User: Which surface of the target does this nanobody cover? The target is a rhodanese domain-containing protein from Candidatus Thiomargarita nelsonii.

Target sequence: MSKFCQRVVVLFLFASITACGGVKSDDLPEKQRTVLGLYLTAQEAYKLAKKGGNKIMFDVRTPAEAEKGSPRFAINVPILIREKEDNRVVFNTKFVPTIKEKLKKKGLNEQSVIIMISNEGKRSARAVNTLAKKEYQKVYNVVEGFIGWKKKNLPLSD

Starting nanobody: QVQLQESGGGLVQAGGSLRLSCAASRSTSNIRETNWYRQPPGMQRELVATIFSNGVTDYADSVKGRFTISRDRARNTVYLQMNSLKPEDTGVYYCNAERLSGPSGRDLDYWGQGTQVTVSS

Predicted structure:
């Protein structure tokens, strides 16, 4: 991916006058990259979610992971679930409908800023791309994941 | 300890078809998804197609409608059927398998060696 494309996307998202801010796709492992090219560090995600308003954060880890600790402000909507019958971990086919329901309940929509966080930025990249296929355009991947959230001692949910 | 081996690459004319295979060295029951990536000449590797353990599939927009990912559990093999090939599809194709390691949620993955696909105009 060219440097020009990455920088232009980052600048549009933050409405920043600086040309050299933010995380770039070329600097990420391929599993953390998204088709939208929108990224946040854990610190940036915390600050953005704390502002509230037309923003929402989803923790896309499993419910079992979220029970052991989750980012403050995040709503758990798992991208992968464990099937009861054979105990396999599978794609959550209710993911998009559940996201839509949570947005509606908060008075938000597809044009709202959506922040996706997982453990290492990989499952959340999948979540971003899933929404992008449904014409969502302002969906960010927290590239450091919950590992980075904890490393920075950012607040957890009670 | 899962080893992945790709096969089925080669030279093909534009408009043609190829089927790639990704054979696993043992049962992949703990694998939550298998992916095909490709690395075009001079570019970074990109995700092409995914099949999840429950059979759900997903594709990059650039290949949707032309490529089909499928699985044969008895042979521990995942396939990528590539139709209506274009010169832009040229690259090294890699198989990748992911599993979620226990309750901790740490992702583990395995990569094949890659197979060359060259689409001539």
């Amino acid at each position: 991916m060219s440097k020009f494309c990455q920088r232009v996307v980052v600048l549009f998202l933050f409405a920043s006058i600086t040309a050299c801010g933010g995380v770039k796709s070329d600097d990420l492992p391929e599993k953390q990259r998204t088709v939208l090219g929108l990224y946040l560090t854990a610190q940036e995600a915390y600050k953005l979610a704390k502002k509230g308003g037309n923003k929402i954060m989803f923790d896309v880890r499993t419910p079992a992971e979220a029970e052991k600790g989750s980012p403050r402000f995040a709503i758990n909507v798992p991208i992968l679930i464990r099937e009861k019958e054979d105990n396999r971990v599978v794609f959550n086919t209710k993911f998009v409908p559940t996201i839509k329901e949570k947005l509606k309940k908060k008075g938000l929509n597809e044009q709202s800023v959506i922040i996706m966080i997982s453990n290492e930025g990989k499952r959340s990249a999948r979540a971003v791309n899933t929404l992008a296929k449904k014409e969502y355009q302002k969906v960010y991947n927290v590239v450091e994941g919950f590992i980075g959230w904890k490393k920075k001692n950012l607040p957890l949910s009670d | 300890q899962v080893q992945l081996q790709e096969s089925g690459g080669g030279l093909v004319q534009a408009g043609g078809s190829l089927r790639l295979s990704c054979a696993a060295s043992r049962s992949t029951s703990n694998i939550r998804e298998t992916n095909w990536y490709r690395q075009p000449p001079g570019m970074q590797r990109e995700l092409v197609a995914t099949i999840f353990s429950n059979g759900v599939t997903d594709y990059a927009d650039s290949v949707k409608g032309r490529f089909t990912i499928s699985r044969d559990r008895a042979r521990n093999t995942v396939y990528l059927q590539m139709n209506s090939l274009k010169p832009e599809d040229t690259g090294v194709y890699y198989c990748n398998a992911e599993r979620l390691s226990g309750p901790s949620g740490r992702d583990l993955d395995y990569w094949g060696q890659g197979t060359q696909v060259t689409v001539s105009s």

Reply: It covers a strand region exposing the target's hydrophobic L80, V89 and F91, along with charged helical patches, one around E30 and K31 and another spanning K122, R123, R126 and K133. CDR1 and CDR2 meet the strands and R126, CDR3 reaches K31 and the area around R123, and framework residues lie against E30 and K31. Numbering runs sequentially along each chain, with no antibody scheme. All complexes here are models, so structures and binding outcomes alike are predicted rather than measured.

User: With the starting nanobody as the template, what do Y59R and G105Y do together?

Reply: The pair is predicted to be severely damaging, so the template stays. In the template, the binder's Y59 in CDR2 and G105 in CDR3 hydrogen-bond through their backbones to the target's K133 and R123, respectively. The variant has no reliable pose from which to read new contacts. Arginine may be repelled by K133, or tyrosine may not fit where glycine does, but neither mutation can be blamed individually.

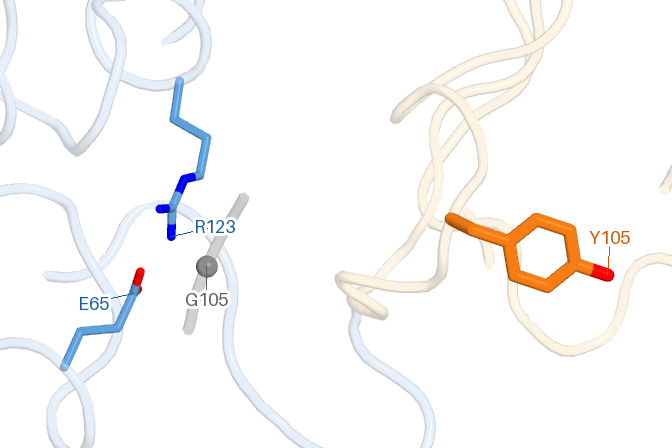
G105Y is laid onto the template's pose near target E65 and R123, with the old side chain gray, the new one orange and target residues blue. In every panel, a dashed line is a polar contact in that particular model; the discussion ignores those that don't recur across predictions.

User: What about R32F in CDR1?

Reply: Predicted binding is stronger, and this variant becomes the template. Arginine and phenylalanine both rest against the target's L80 and V89, but an uncharged ring probably suits those hydrophobic side chains better. Elsewhere, binder L100 settles against target R123 and the backbone of binder S104 bonds to target N119. Some packing on target E30, R33 and R126 is lost, and binder K64 comes near the similarly charged target K133.

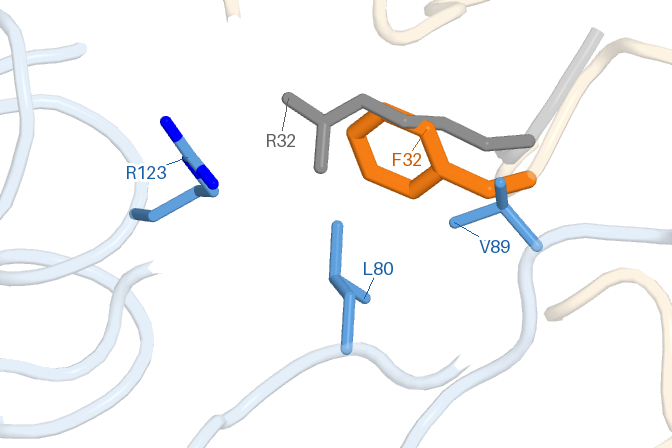
R32F is shown with target L80, V89 and R123.

User: How does the combination of S53W and E98Y fare?

Reply: The modelled interface deteriorates sharply, and neither mutation is kept. In the template, binder S53 hydrogen-bonds to the backbone of target V89 and uses its own backbone to bond to target R88, while binder E98 forms a salt bridge with target K31. The variant cannot be placed on the target with confidence. A large ring could crowd either site, though the pair does not reveal which.

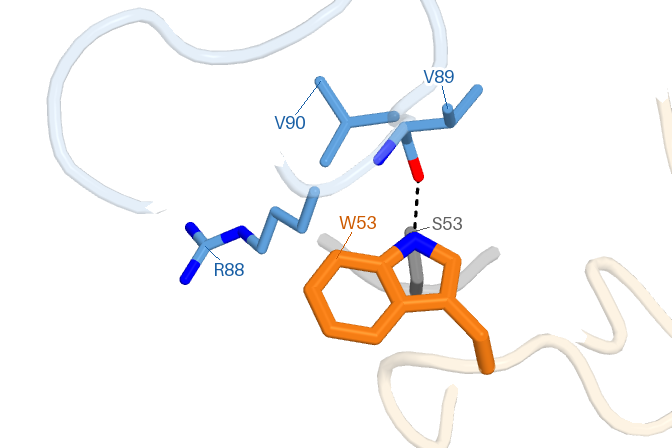
S53W is shown with target R88, V89 and V90.

User: And F52W with V56R, both in CDR2?

Reply: This variant is inferior by the score, so the template is unchanged. Binder F52 lies against both F91 and R126 of the target, whereas tryptophan keeps only F91. Binder V56 just grazes target F91 and T93, and arginine makes fuller contact with F91, but binder N54 loses its hydrogen bond to the F91 backbone. One reading is that the added bulk shifts a closely fitted loop, with either mutation possibly responsible.

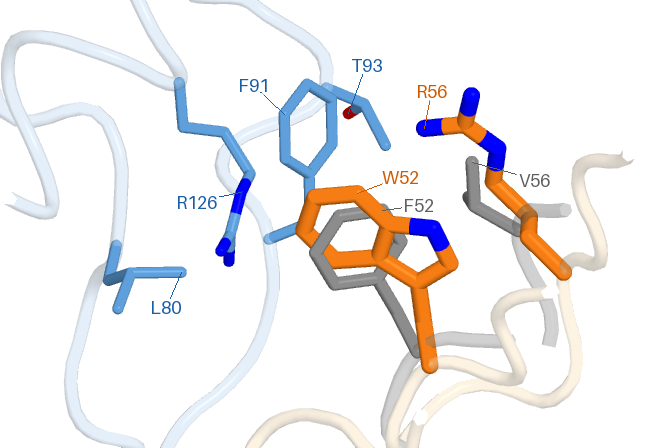
F52W and V56R are shown with target L80, F91, T93 and R126.

User: What happens with E98A in CDR3?

Reply: It is predicted to stabilize the complex, and it joins R32F in the template. Glutamate packs against target K31 and pairs with its charge, while alanine hardly reaches it. Meanwhile, binder D109 gains a salt bridge with target K122, binder T50 regains its packing on target R126, and binder K64 is no longer close to target K133. The smaller residue may let the surrounding interface settle better. This also suggests that losing the salt bridge does not, alone, explain the outcome of S53W with E98Y.

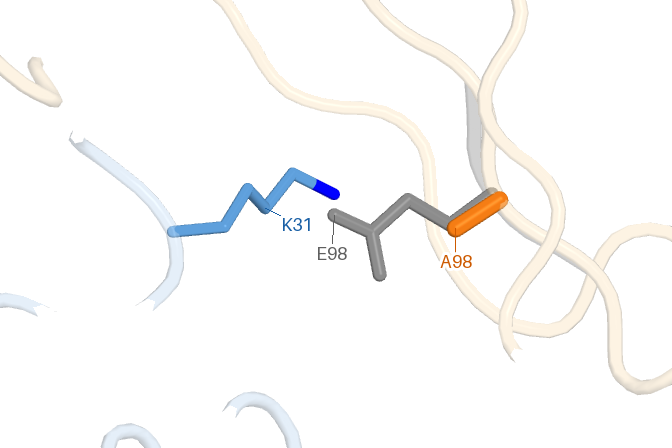
E98A is shown with target K31.

User: What is the prediction for D58V together with D107L?

Reply: Predicted binding is far weaker, and both aspartates stay. Binder D58 forms a salt bridge with target K133. Binder D107 forms another with target R123, lies against K122 and bonds through its backbone to E120, despite their like charges. No dependable pose emerges for the variant. Putting hydrophobic groups in place of acids against this basic surface is a plausible cause, although the share of each mutation is unknown.

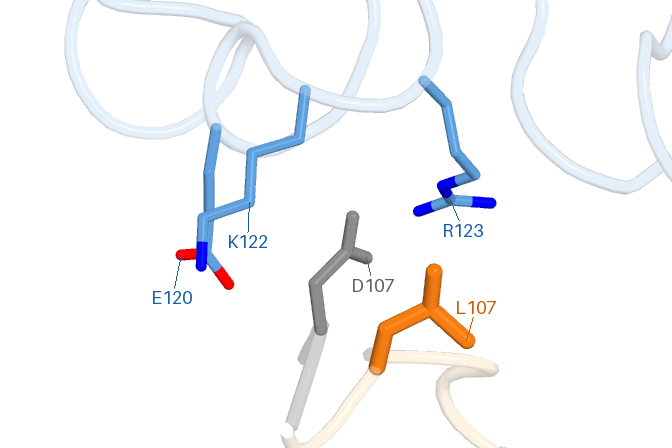
D107L is laid onto the template's pose beside target E120, K122 and R123.

User: How about F32Y and T34I in CDR1?

Reply: The modelled interface improves, and both mutations enter the template. Tyrosine covers target L80 and V89 as phenylalanine does, and binder position 34 has no persistent target contact as either threonine or isoleucine. Binder R45 gains packing on target E30 and the D107 backbone bonds to target K122, though binder K64 again approaches target K133. Isoleucine might support the loop from within, but the local contacts do not explain the gain or assign it to either mutation.

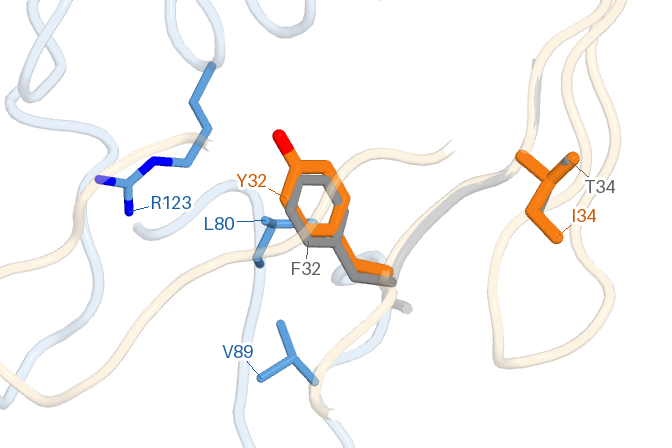
F32Y and T34I are shown with target L80, V89 and R123.

User: What does N96D do?

Reply: It is predicted to be tolerated, with no clear change, and the template keeps N96. The binder's hydrogen bond to target K31 becomes a salt bridge. The added attraction may be offset by the cost of drawing a charged group out of water.

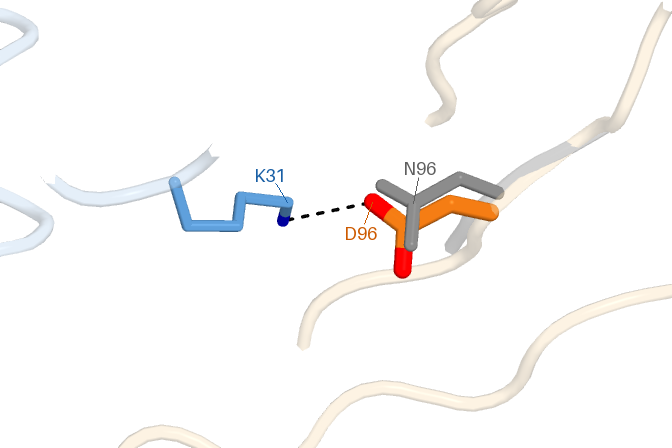
N96D is shown with target K31.

User: And G55D in CDR2?

Reply: This mutation is predicted to be advantageous and is carried into the template. Neither glycine nor aspartate makes lasting contact with the target. Over in CDR1, however, binder S29 now lies against target R88 and forms a backbone-to-backbone hydrogen bond with target V89. Binder K64 is no longer near target K133, while binder R45 and L100 lose their packing on target E30 and R123. The effect appears indirect, perhaps through loop shape or a better charge match with a basic surface.

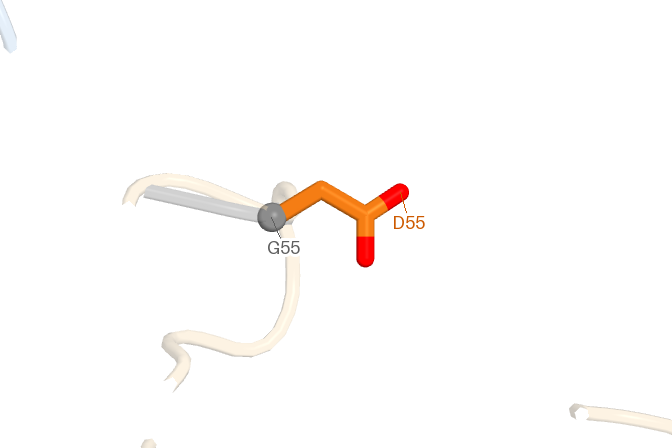
G55D is shown with no target residue near enough to be drawn.

User: What follows from S29N combined with P103R?

Reply: Predicted binding is about the same, so the template stands. Asparagine at binder position 29 preserves serine's contacts with target R88 and V89 and also reaches N87. Binder P103 only brushes target E65 and K68, and arginine only brushes K68, so little seems to be at stake there.

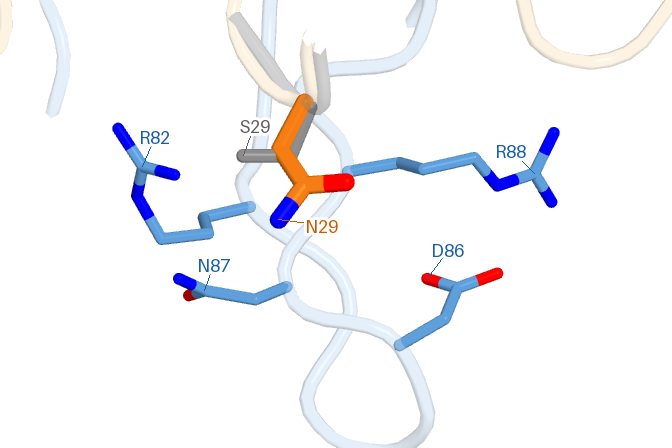
S29N from the paired variant is shown with target R82, D86, N87 and R88.

User: And S29N alone?

Reply: It is level with the template by the score and is not adopted. Besides keeping serine's contacts, asparagine touches target N87 and hydrogen-bonds to the backbone of target D86, while binder S104 loses its bond to target N119. The extra local contacts bring no net predicted benefit.

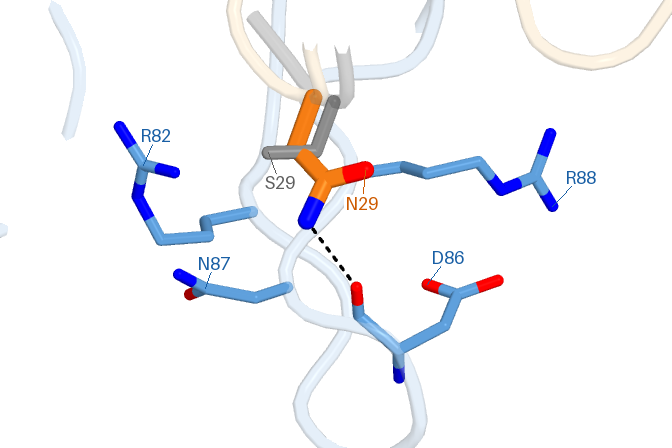
S29N is shown with target R82, D86, N87 and R88.

User: What about P103R alone?

Reply: The mutation is predicted to be tolerated without a gain, and proline stays. Glancing contact with target E65 and K68 again narrows to K68, and the neighbouring binder S104 loses its bond to target N119. With each single mutation neutral, the pair is unlikely to hide a benefit cancelled by a penalty.

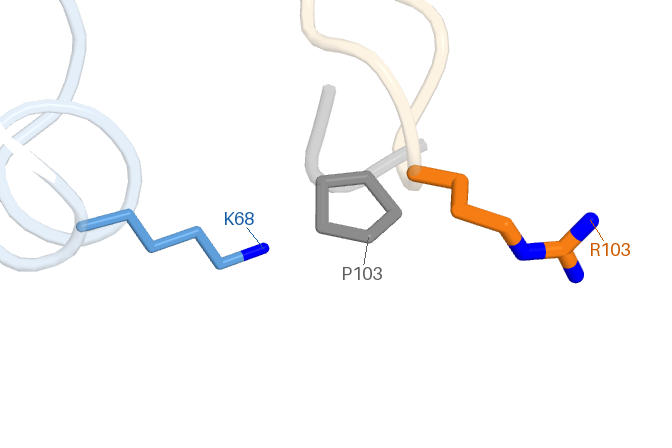
P103R is shown with target K68.

User: How does S29T compare with the template?

Reply: The modelled interface neither improves nor deteriorates appreciably, so serine remains. Threonine adds packing on target N87 and retains the contacts with R88 and V89, while binder K64 comes near target K133. Serine, asparagine and threonine all support the same backbone bond to V89, which may be why they behave alike.

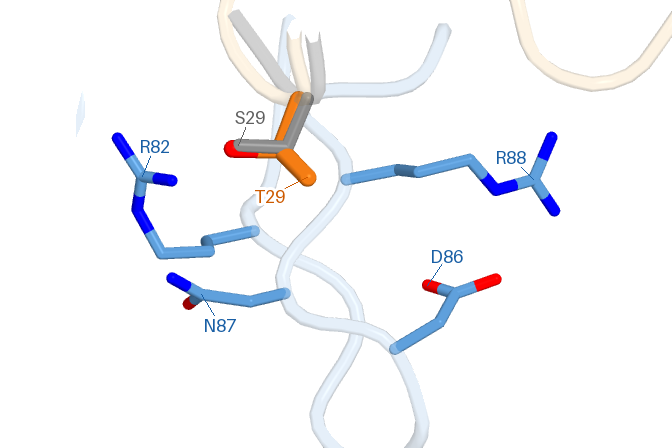
S29T is shown with target R82, D86, N87 and R88.

User: What is the effect of N54P in CDR2?

Reply: It is predicted to destabilize the complex greatly, and the template keeps N54. Both residues rest on target V90, but proline cannot donate asparagine's hydrogen bond to the backbone of target F91. Binder V56 also loses its packing on F91, and binder S29 loses its hold on target R88 and V89. New contacts from binder S53 to target V90 and F91, and from binder L100 to target R123, do not compensate. The missing bond and proline's rigid backbone probably alter how the loops sit on the strand.

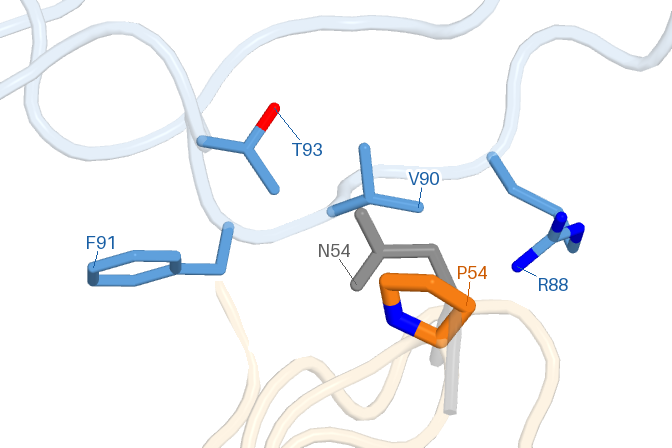
N54P is shown with target R88, V90, F91 and T93.

User: And R106G in CDR3?

Reply: Predicted binding is essentially unchanged, and arginine is retained. Its salt bridge with target E120 gives way to faint contact with N119 and E120. The backbone bonds from binder S104 and D107 to target N119 and K122 disappear, as does the packing of binder S29 on target R88. In exchange, binder Q44 and R45 gain contacts with target R33, and binder L100 meets target V89. The salt bridge seems dispensable, perhaps because contacts redistribute.

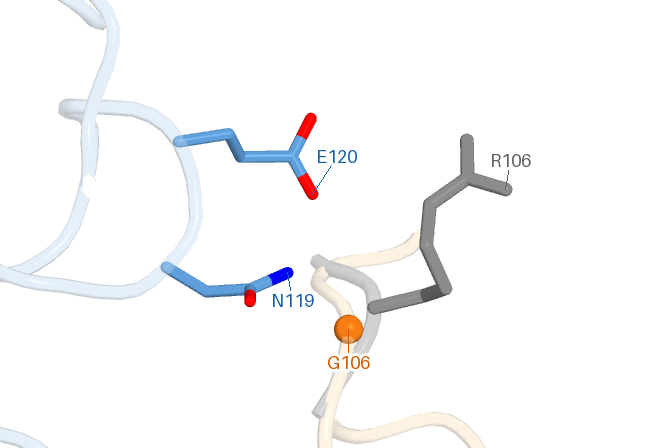
R106G is shown with target N119 and E120.

User: Which design comes out best overall?

Reply: It is the template carrying R32Y, T34I, G55D and E98A. Its predicted binding is far stronger than that of the starting nanobody, and its interface is modelled with confidence.

Final sequence: QVQLQESGGGLVQAGGSLRLSCAASRSTSNIYEINWYRQPPGMQRELVATIFSNDVTDYADSVKGRFTISRDRARNTVYLQMNSLKPEDTGVYYCNAARLSGPSGRDLDYWGQGTQVTVSS

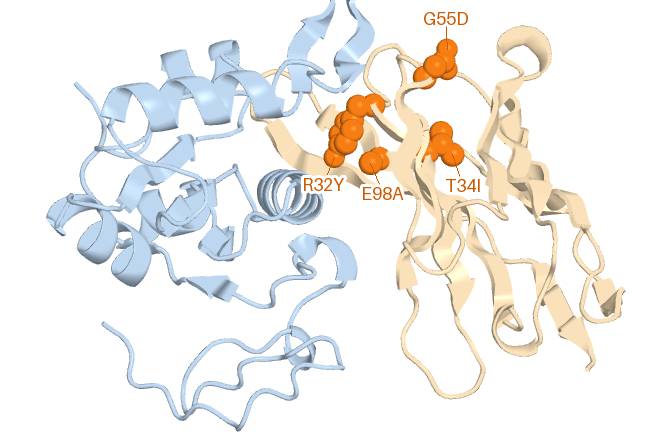
The whole final complex is shown with the target pale blue, the binder pale orange and the side chains of R32Y, T34I, G55D and E98A as orange spheres.

User: What does this target want from a binder?

Reply: On the strands, the predictions favor an aromatic residue at binder position 32 against target L80 and V89. They also favor a closely fitted CDR2, with F52 against target F91 and R126, and the small polar S53 and N54 bonding to the target's backbone. On the basic helix, they favor keeping the binder's acids: E33 and D58 at target R126, D58 also at K133, D107 at R123 and D109 at K122. The evidence for D58 and D107 comes from a paired mutation, and that for E33 and D109 from contacts only.

Alanine is favored over glutamate at binder position 98, and aspartate over glycine at 55, although neither makes much contact. Binder positions 29, 96, 103 and 106 accept the substitutions tried without benefit, so an added contact or salt bridge is no guarantee of stronger predicted binding. The predictions argue against proline at 54 and, on the evidence of pairs, against hydrophobic replacements at 58 and 107, added bulk at 52 and 56 or at 53 and 98, and Y59R with G105Y.